Scientist: The target is a DNA-binding MarR family transcriptional regulator from an unclassified Rhodanobacter: MSLRDVFSDLVRLETDMWNAIDARLRKEAGVPLGTFSVLLIIDAVTDCYVKDIAEKLPMTVGGASQAVDRIMAKGLCSRKAEATDRRVSIVELTALGKKTIAMGGPVFDDELQRWLGNTDSKRITEFGKTLAKLRASAGGRDPG

The starting nanobody is: EVQLVESGGGLVQAGGSLRLSCVASGISLINGWLAWYRQPPGNERDWVATINIVGTGYADSVKGRFTVSRDNAKNTLYLQMNSLEPEDTATYYCWDVDRDIWGQGTLVTVSS

The predicted pose of the binder on its target:
């Protein structure tokens, strides 16, 4: 297997998984995967700022701010003035946003199981460790 | 033709109740992602309530007083508004979030 084959398979797998998860989340939780990914970050990060979202997803701070605004408009999150600096806002899930995570989480996990669960669990674990190593090496190669 | 038409607005005294309706034609509201917004005089539209397949959500200013619901048989979205306050005075709009379709609005005036 060539390095070009590895790259092609990685891209194809990611694209196919993304599309399948996206379709199921839209049908069963009412949100696309892109929105759901932002909700997951808001849920996971204590005192979540827009910059935290931008750091965890491949988007600019401006893009993350626009994504938050669209999610707010849909009633899934809100902005709250930060207690020590009122010019900065914390992003929080609404009750409906939390319900969306509760509904979509099992759907997301079920799709991951369908895509990855038919492969031996030891091999999937080794694959995940290899991905983490590769990402760590790339993260150290920032020429500035 | 796809349309959302709000109705049920009017003049009401503080403490009173109103029920707004949003009737859809040309589309089905079943399992839809639907919201109520309001625009107070001279202000921007503010989110009021949302209903979708996972549940309902409300702005803090209306929690406990307003209830969003839908009647699938009538293809209609409702907003039950209780304990109305003068600050609830606004034009109320329904929004089909997925299709990005707005109704024309219905005016609610709450007098003290």
């Amino acid at each position: 297997m060539s390095l070009r084959d590895v790259f092609s398979d990685l891209v194809r797998l990611e694209t196919d998984m993304w599309n399948a998860i996206d379709a199921r989340l839209r049908k069963e939780a009412g949100v696309p995967l892109g929105t759901f990914s932002v909700l997951l970050i808001i849920d996971a990060v204590t005192d979540c700022y827009v910059k935290d979202i931008a750091e965890k997803l491949p988007m600019t701070v401006g893009g993350a701010s626009q994504a938050v605004d669209r999610i707010m408009a849909k009633g899934l999150c809100s902005r709250k003035a930060e207690a020590t600096d009122r010019r900065v806002s914390i992003v929080e899930l609404t009750a409906l946003g939390k319900k969306t995570i509760a509904m979509g989480g099992p759907v997301f996990d079920d799709e991951l199981q369908r895509w990855l669960g038919n492969t031996d669990s030891k091999r999937i674990t080794e694959f995940g460790k290899t991905l983490a190593k590769l990402r760590a090496s790339a993260g150290g190669r920032d020429p500035g | 033709e796809v349309q959302l038409v709000e109705s049920g607005g009017g003049l009401v005294q503080a403490g009173g109740s109103l029920r707004l309706s949003c009737v859809a034609s040309g589309i089905s509201l079943i399992n839809g992602w639907l919201a109520w917004y309001r625009q107070p005089p001279g202000n921007e539209r503010d989110w009021v309530a949302t209903i979708n397949i996972v549940g309902t959500g409300y702005a803090d200013s209306v929690k406990g007083r307003f209830t969003v619901s839908r009647d699938n048989a009538k293809n209609t979205l409702y907003l039950q508004m209780n304990s109305l306050e003068p600050e609830d005075t606004a034009t109320y709009y329904c929004w089909d979030v997925d299709r990005d379709i707005w109704g024309q609005g219905t005016l609610v005036t709450v007098s003290s």

How does it sit?

Colleague: All structures and outcomes here are computed, not measured. Numbering is sequential along each chain, with no antibody scheme.

The binder's W33, in CDR1, lies against target G30, V31, K74 and L76. Framework Y37 hydrogen-bonds to the target's A73 backbone, and W47 covers target G75. In CDR2, T50 bonds to the target's K74 backbone and, with N52 and V54, meets target L96. I53 rests along target E28 to G30, while CDR3's V97 touches target K74.

Scientist: With that as the reference, is G55I with D98E something I'd regret ordering?

Colleague: Probably; predicted binding gets worse. Binder G55 only grazes target L96, and D98 has no steady partner. The variant cannot be placed reliably, so contacts don't explain the loss.

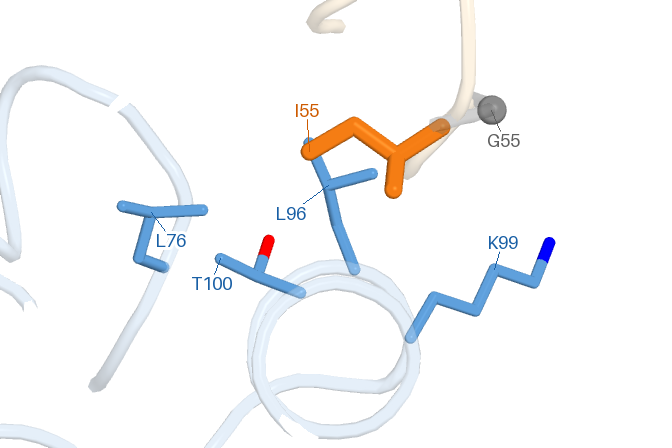
G55I overlaid on the earlier pose near target L96, K99 and T100, with the old residue gray, the new orange and the target blue. Each close-up shows one of several predicted models, with close polar atoms joined by dashes; the description keeps to bonds found in a majority of the models.

Scientist: Would you expect N52Y, V54T and T56R to help engagement?

Colleague: No, they should hinder it severely. Binder N52 and V54 lie against target L96, with T56 skimming L96 and K99. No dependable pose emerges, but tyrosine may crowd this patch, threonine make it less hydrophobic, and arginine repel the lysine.

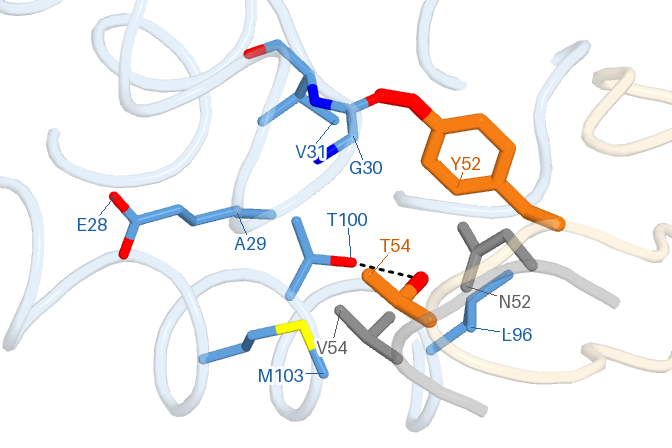
V54T and N52Y beside target A29, L96 and M103.

Scientist: Does the N52D, V54T, V97I variant gain or lose affinity?

Colleague: It loses a great deal of predicted affinity, and its placement is uncertain. Adding charge and polarity beside target L96 could be costly, though the binder's contact with target K74 at position 97 is altered too.

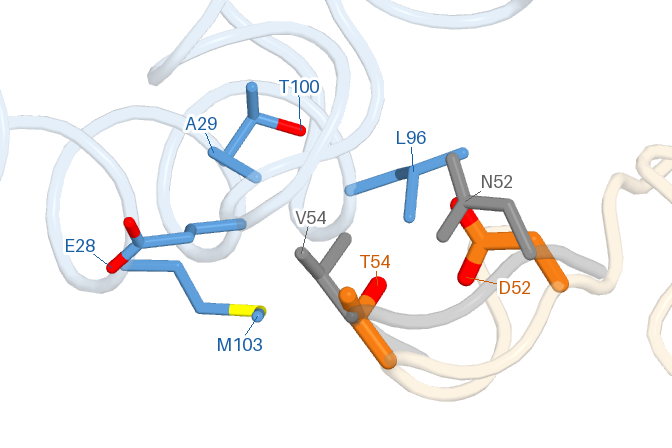
V54T and N52D near target A29, L96 and M103.

Scientist: Are I30S, N52Y and I53K likely to hurt the interaction?

Colleague: Yes, binding is predicted to weaken. Binder I30 has no stable contact, whereas N52 meets target L96 and I53 lines target E28 to G30. Disturbed CDR2 packing is plausible, but there is no trustworthy pose to check.

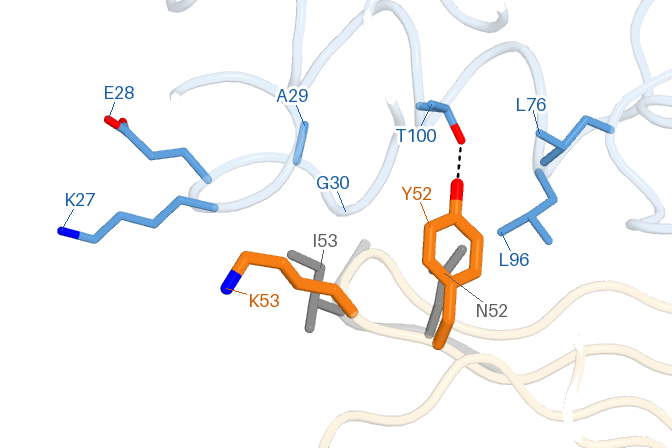
I53K and N52Y with target E28, A29, G30 and L96.

Scientist: Would I regret ordering T50V, G55E and G57N?

Colleague: Probably; modelled binding gets far worse, with no clear pose. Valine lacks the hydroxyl that binder T50 can offer the target's K74 backbone. Both glycines skirt target L96, where polar replacements may fit poorly.

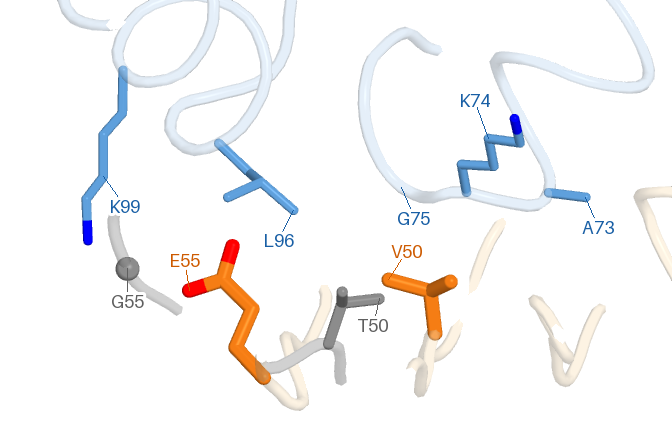
T50V and G55E near target K74, L96 and K99.

Scientist: Should A35V, G55I and T56W help the binder engage?

Colleague: Yes, they should help greatly, and this variant becomes the reference. Where glycine offered almost nothing, binder I55 packs against target L96 and M103, plausibly burying hydrophobic surface. W56 hydrogen-bonds through its backbone to target K99, and V35 just reaches target A73 and K74.

The pose shifts: binder W33 and Y37 gain bonds to the target backbone at K74 and M72 respectively, while W33 leaves target G30 and V54 leaves target L96 and M103. G55I fared worse alongside D98E, so its companions evidently matter.

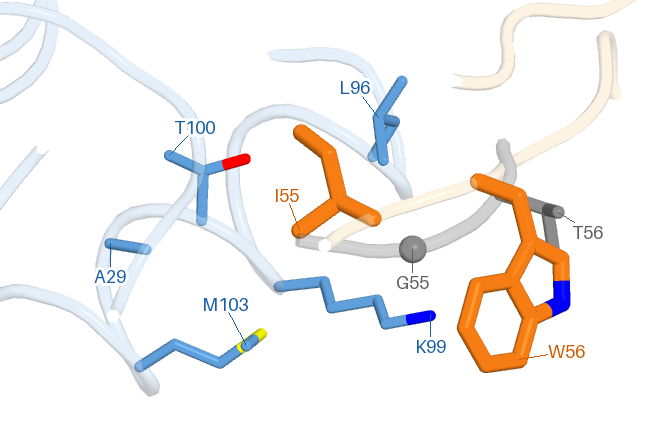
G55I and T56W near target L96, K99 and M103, with the old binder overlaid on the new pose.

Scientist: Does adding T50S and V97F gain or lose affinity?

Colleague: It gains predicted affinity, so both mutations join the reference. Binder F97 keeps valine's contacts with target A73 and K74 and extends to R70, suggesting that the ring covers more of this helix. S50 retains the bond to target K74 but releases L96, which binder W33 now touches. I55 adds target K99 and T100. The gain comes despite losing Y37's bond to target M72 and a salt bridge between binder D98 and target K74.

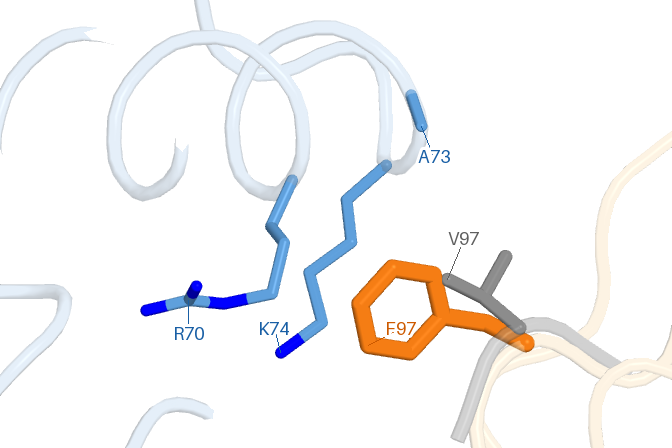
V97F beside target R70, A73 and K74.

Scientist: Could you tell me whether I55G, W56T and G57A would hurt?

Colleague: Yes, predicted binding suffers badly, and no pose is convincing. Glycine removes the side chain spanning target L96, K99, T100 and M103. That is a likely cause, though the neighbouring mutations may contribute.

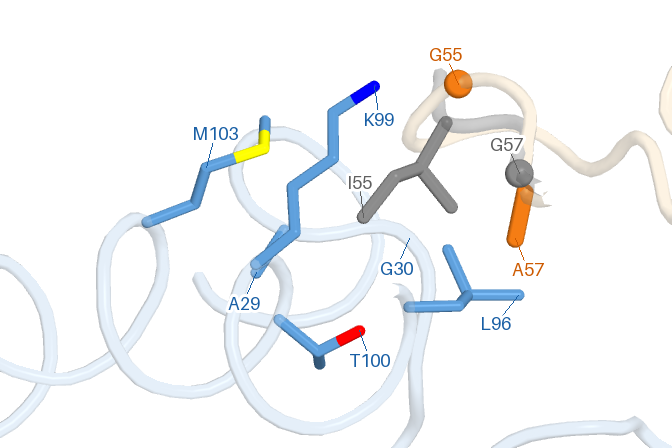
I55G and G57A overlaid on the earlier pose near target L96, K99 and M103.

Scientist: Is W33S with I55L and F97L an order I'd regret?

Colleague: Probably; computed binding falls steeply, leaving the pose unresolved. Serine can hardly replace binder W33's broad contact with target V31, K74, L76 and L96. The leucines reshape other packing positions, so the blame can't be separated.

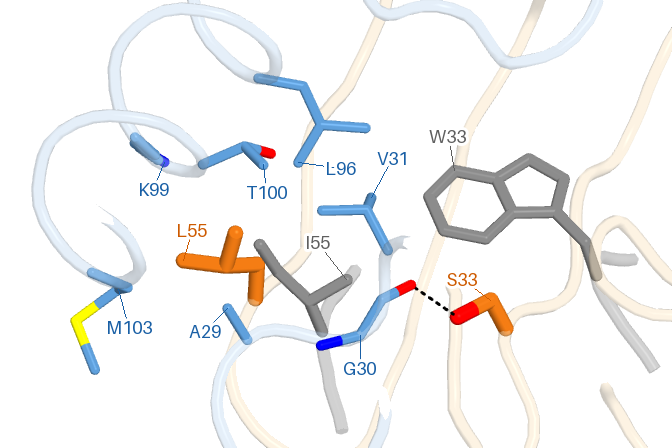
I55L and W33S with target V31, L96 and M103.

Scientist: Would you expect W56E and F97Y to help?

Colleague: No, they should hinder engagement. Binder E56 keeps the backbone bond and adds a salt bridge to target K99. However, Y97 loses target R70 and A73, keeping only K74, and W33 loses target L96. The charge pair apparently cannot repay the lost packing.

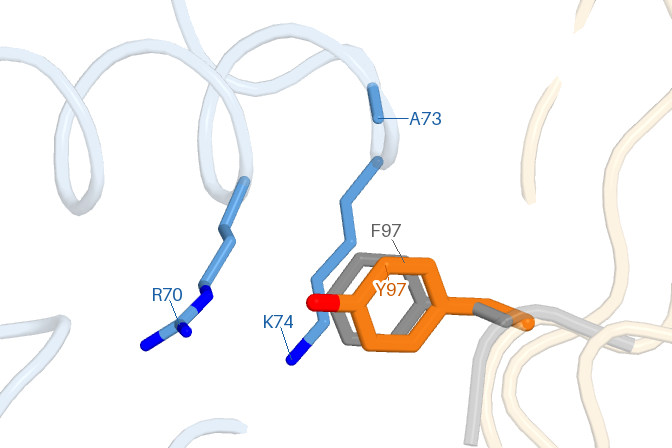
F97Y beside target R70, A73 and K74.

Scientist: Does the N52T, I55G, F97V variant gain or lose affinity against the reference?

Colleague: It loses heavily in the predictions. Binder N52's hydrogen bond to the target's G30 backbone disappears, G55 merely brushes target L96 and K99, and V97 reaches only target K74. The pose shifts, pulling binder W33 and W47 off target L96. New contacts, including binder V54 with target M103, seem insufficient compensation.

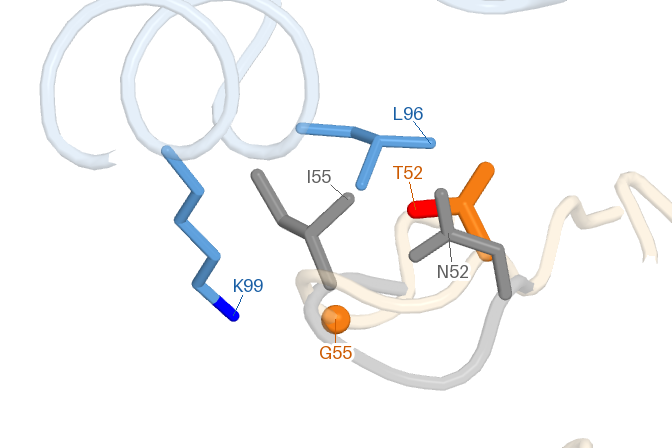
I55G and N52T near target L96 and K99, with the old binder overlaid on the new pose.

Scientist: Are N52H and G57I likely to hurt?

Colleague: Yes, a large loss is predicted. Without a reliable pose I can only infer why: histidine may not reproduce binder N52's bond to target G30, and isoleucine may need more room than G57 has beside target L96.

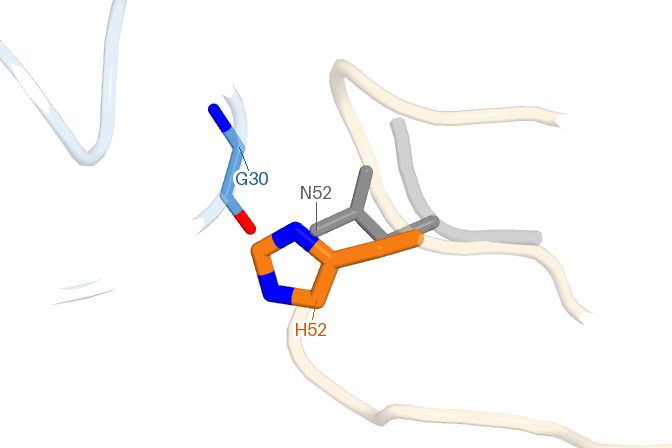
N52H overlaid on the earlier pose beside target G30.

Scientist: Would I regret V54E with I55T?

Colleague: Probably; expected binding gets much worse, with no settled placement. Binder V54 rests on target A29 and G30, where glutamate could bury a charge near target E28. Threonine would also make binder position 55 smaller and more polar against target L96 and M103.

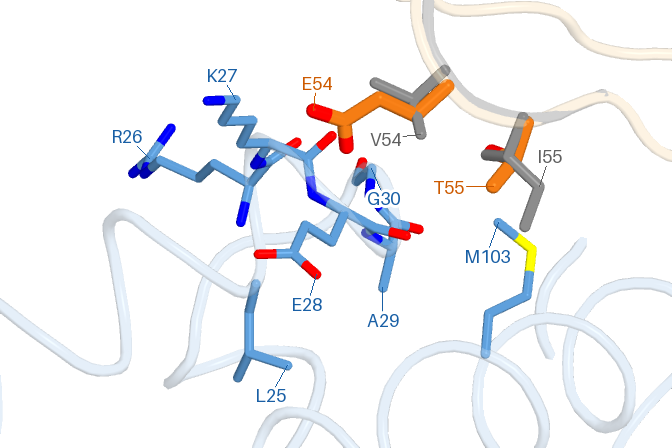
I55T and V54E overlaid on the earlier pose near target E28, A29, G30 and M103.

Scientist: Would S50V, W95V and F97Q help engagement?

Colleague: No, they should hinder it greatly. Binder V50 trades the bond to target K74 for contact with L96, V95 loses tryptophan's contact with target A73, and Q97 keeps target A73 and K74 but misses R70. Binder W33 and W47 also leave target L96. D98 regains its salt bridge to target K74, apparently too little to offset all this.

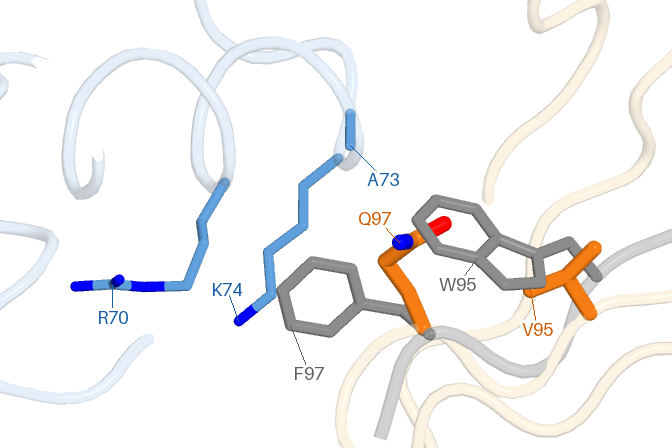
F97Q and W95V beside target R70, A73 and K74.

Scientist: Does S50W with V54F gain or lose affinity?

Colleague: Predicted affinity drops sharply, and the pose is undetermined. Binder S50 and V54 sit close to the target backbone, at K74 and at A29 and G30 respectively, so large rings probably lack room.

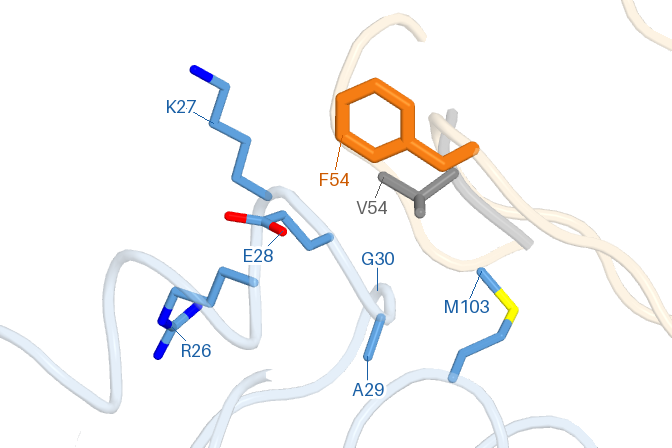
V54F overlaid on the earlier pose near target A29, G30 and M103.

Scientist: Which design comes out best overall?

Colleague: The one carrying A35V, T50S, G55I, T56W and V97F, with a confidently modelled interface and far better predicted binding than the start: EVQLVESGGGLVQAGGSLRLSCVASGISLINGWLVWYRQPPGNERDWVASINIVIWGYADSVKGRFTVSRDNAKNTLYLQMNSLEPEDTATYYCWDFDRDIWGQGTLVTVSS

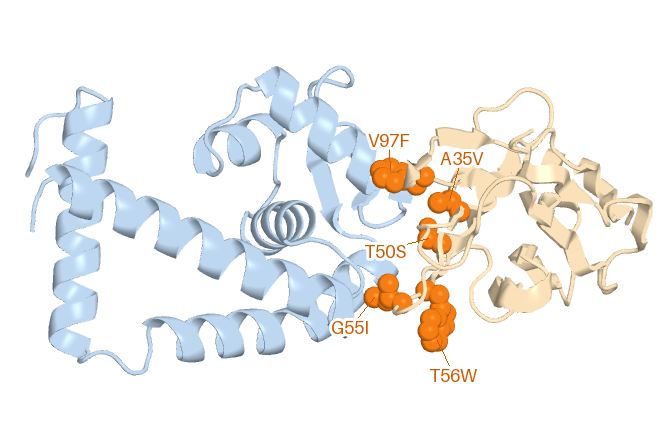
The final complex, with the target pale blue, the binder pale orange and side chains that differ from the start as orange spheres.

Scientist: So what does this target want from a binder?

Colleague: The predictions favor hydrophobic packing supported by hydrogen bonds to the target backbone. Binder W33 spans target V31 to L96, isoleucine at 55 covers target L96 and M103, and F97 and W95 lie on the target helix around A73. Small, polar S50 and N52, together with Y37, bond to the target backbone at K74, G30 and A73. Compact, nonpolar valine suits binder position 54, W47 adds framework packing, and position 56 bonds to target K99 through its own backbone.

Because the mutations came in groups, these individual preferences are inferences. Still, the predictions argue against bulk at binder positions 50, 52 and 54, polarity at 54 and 55, shrinking W33, I55 or F97, and giving up packing for a salt bridge.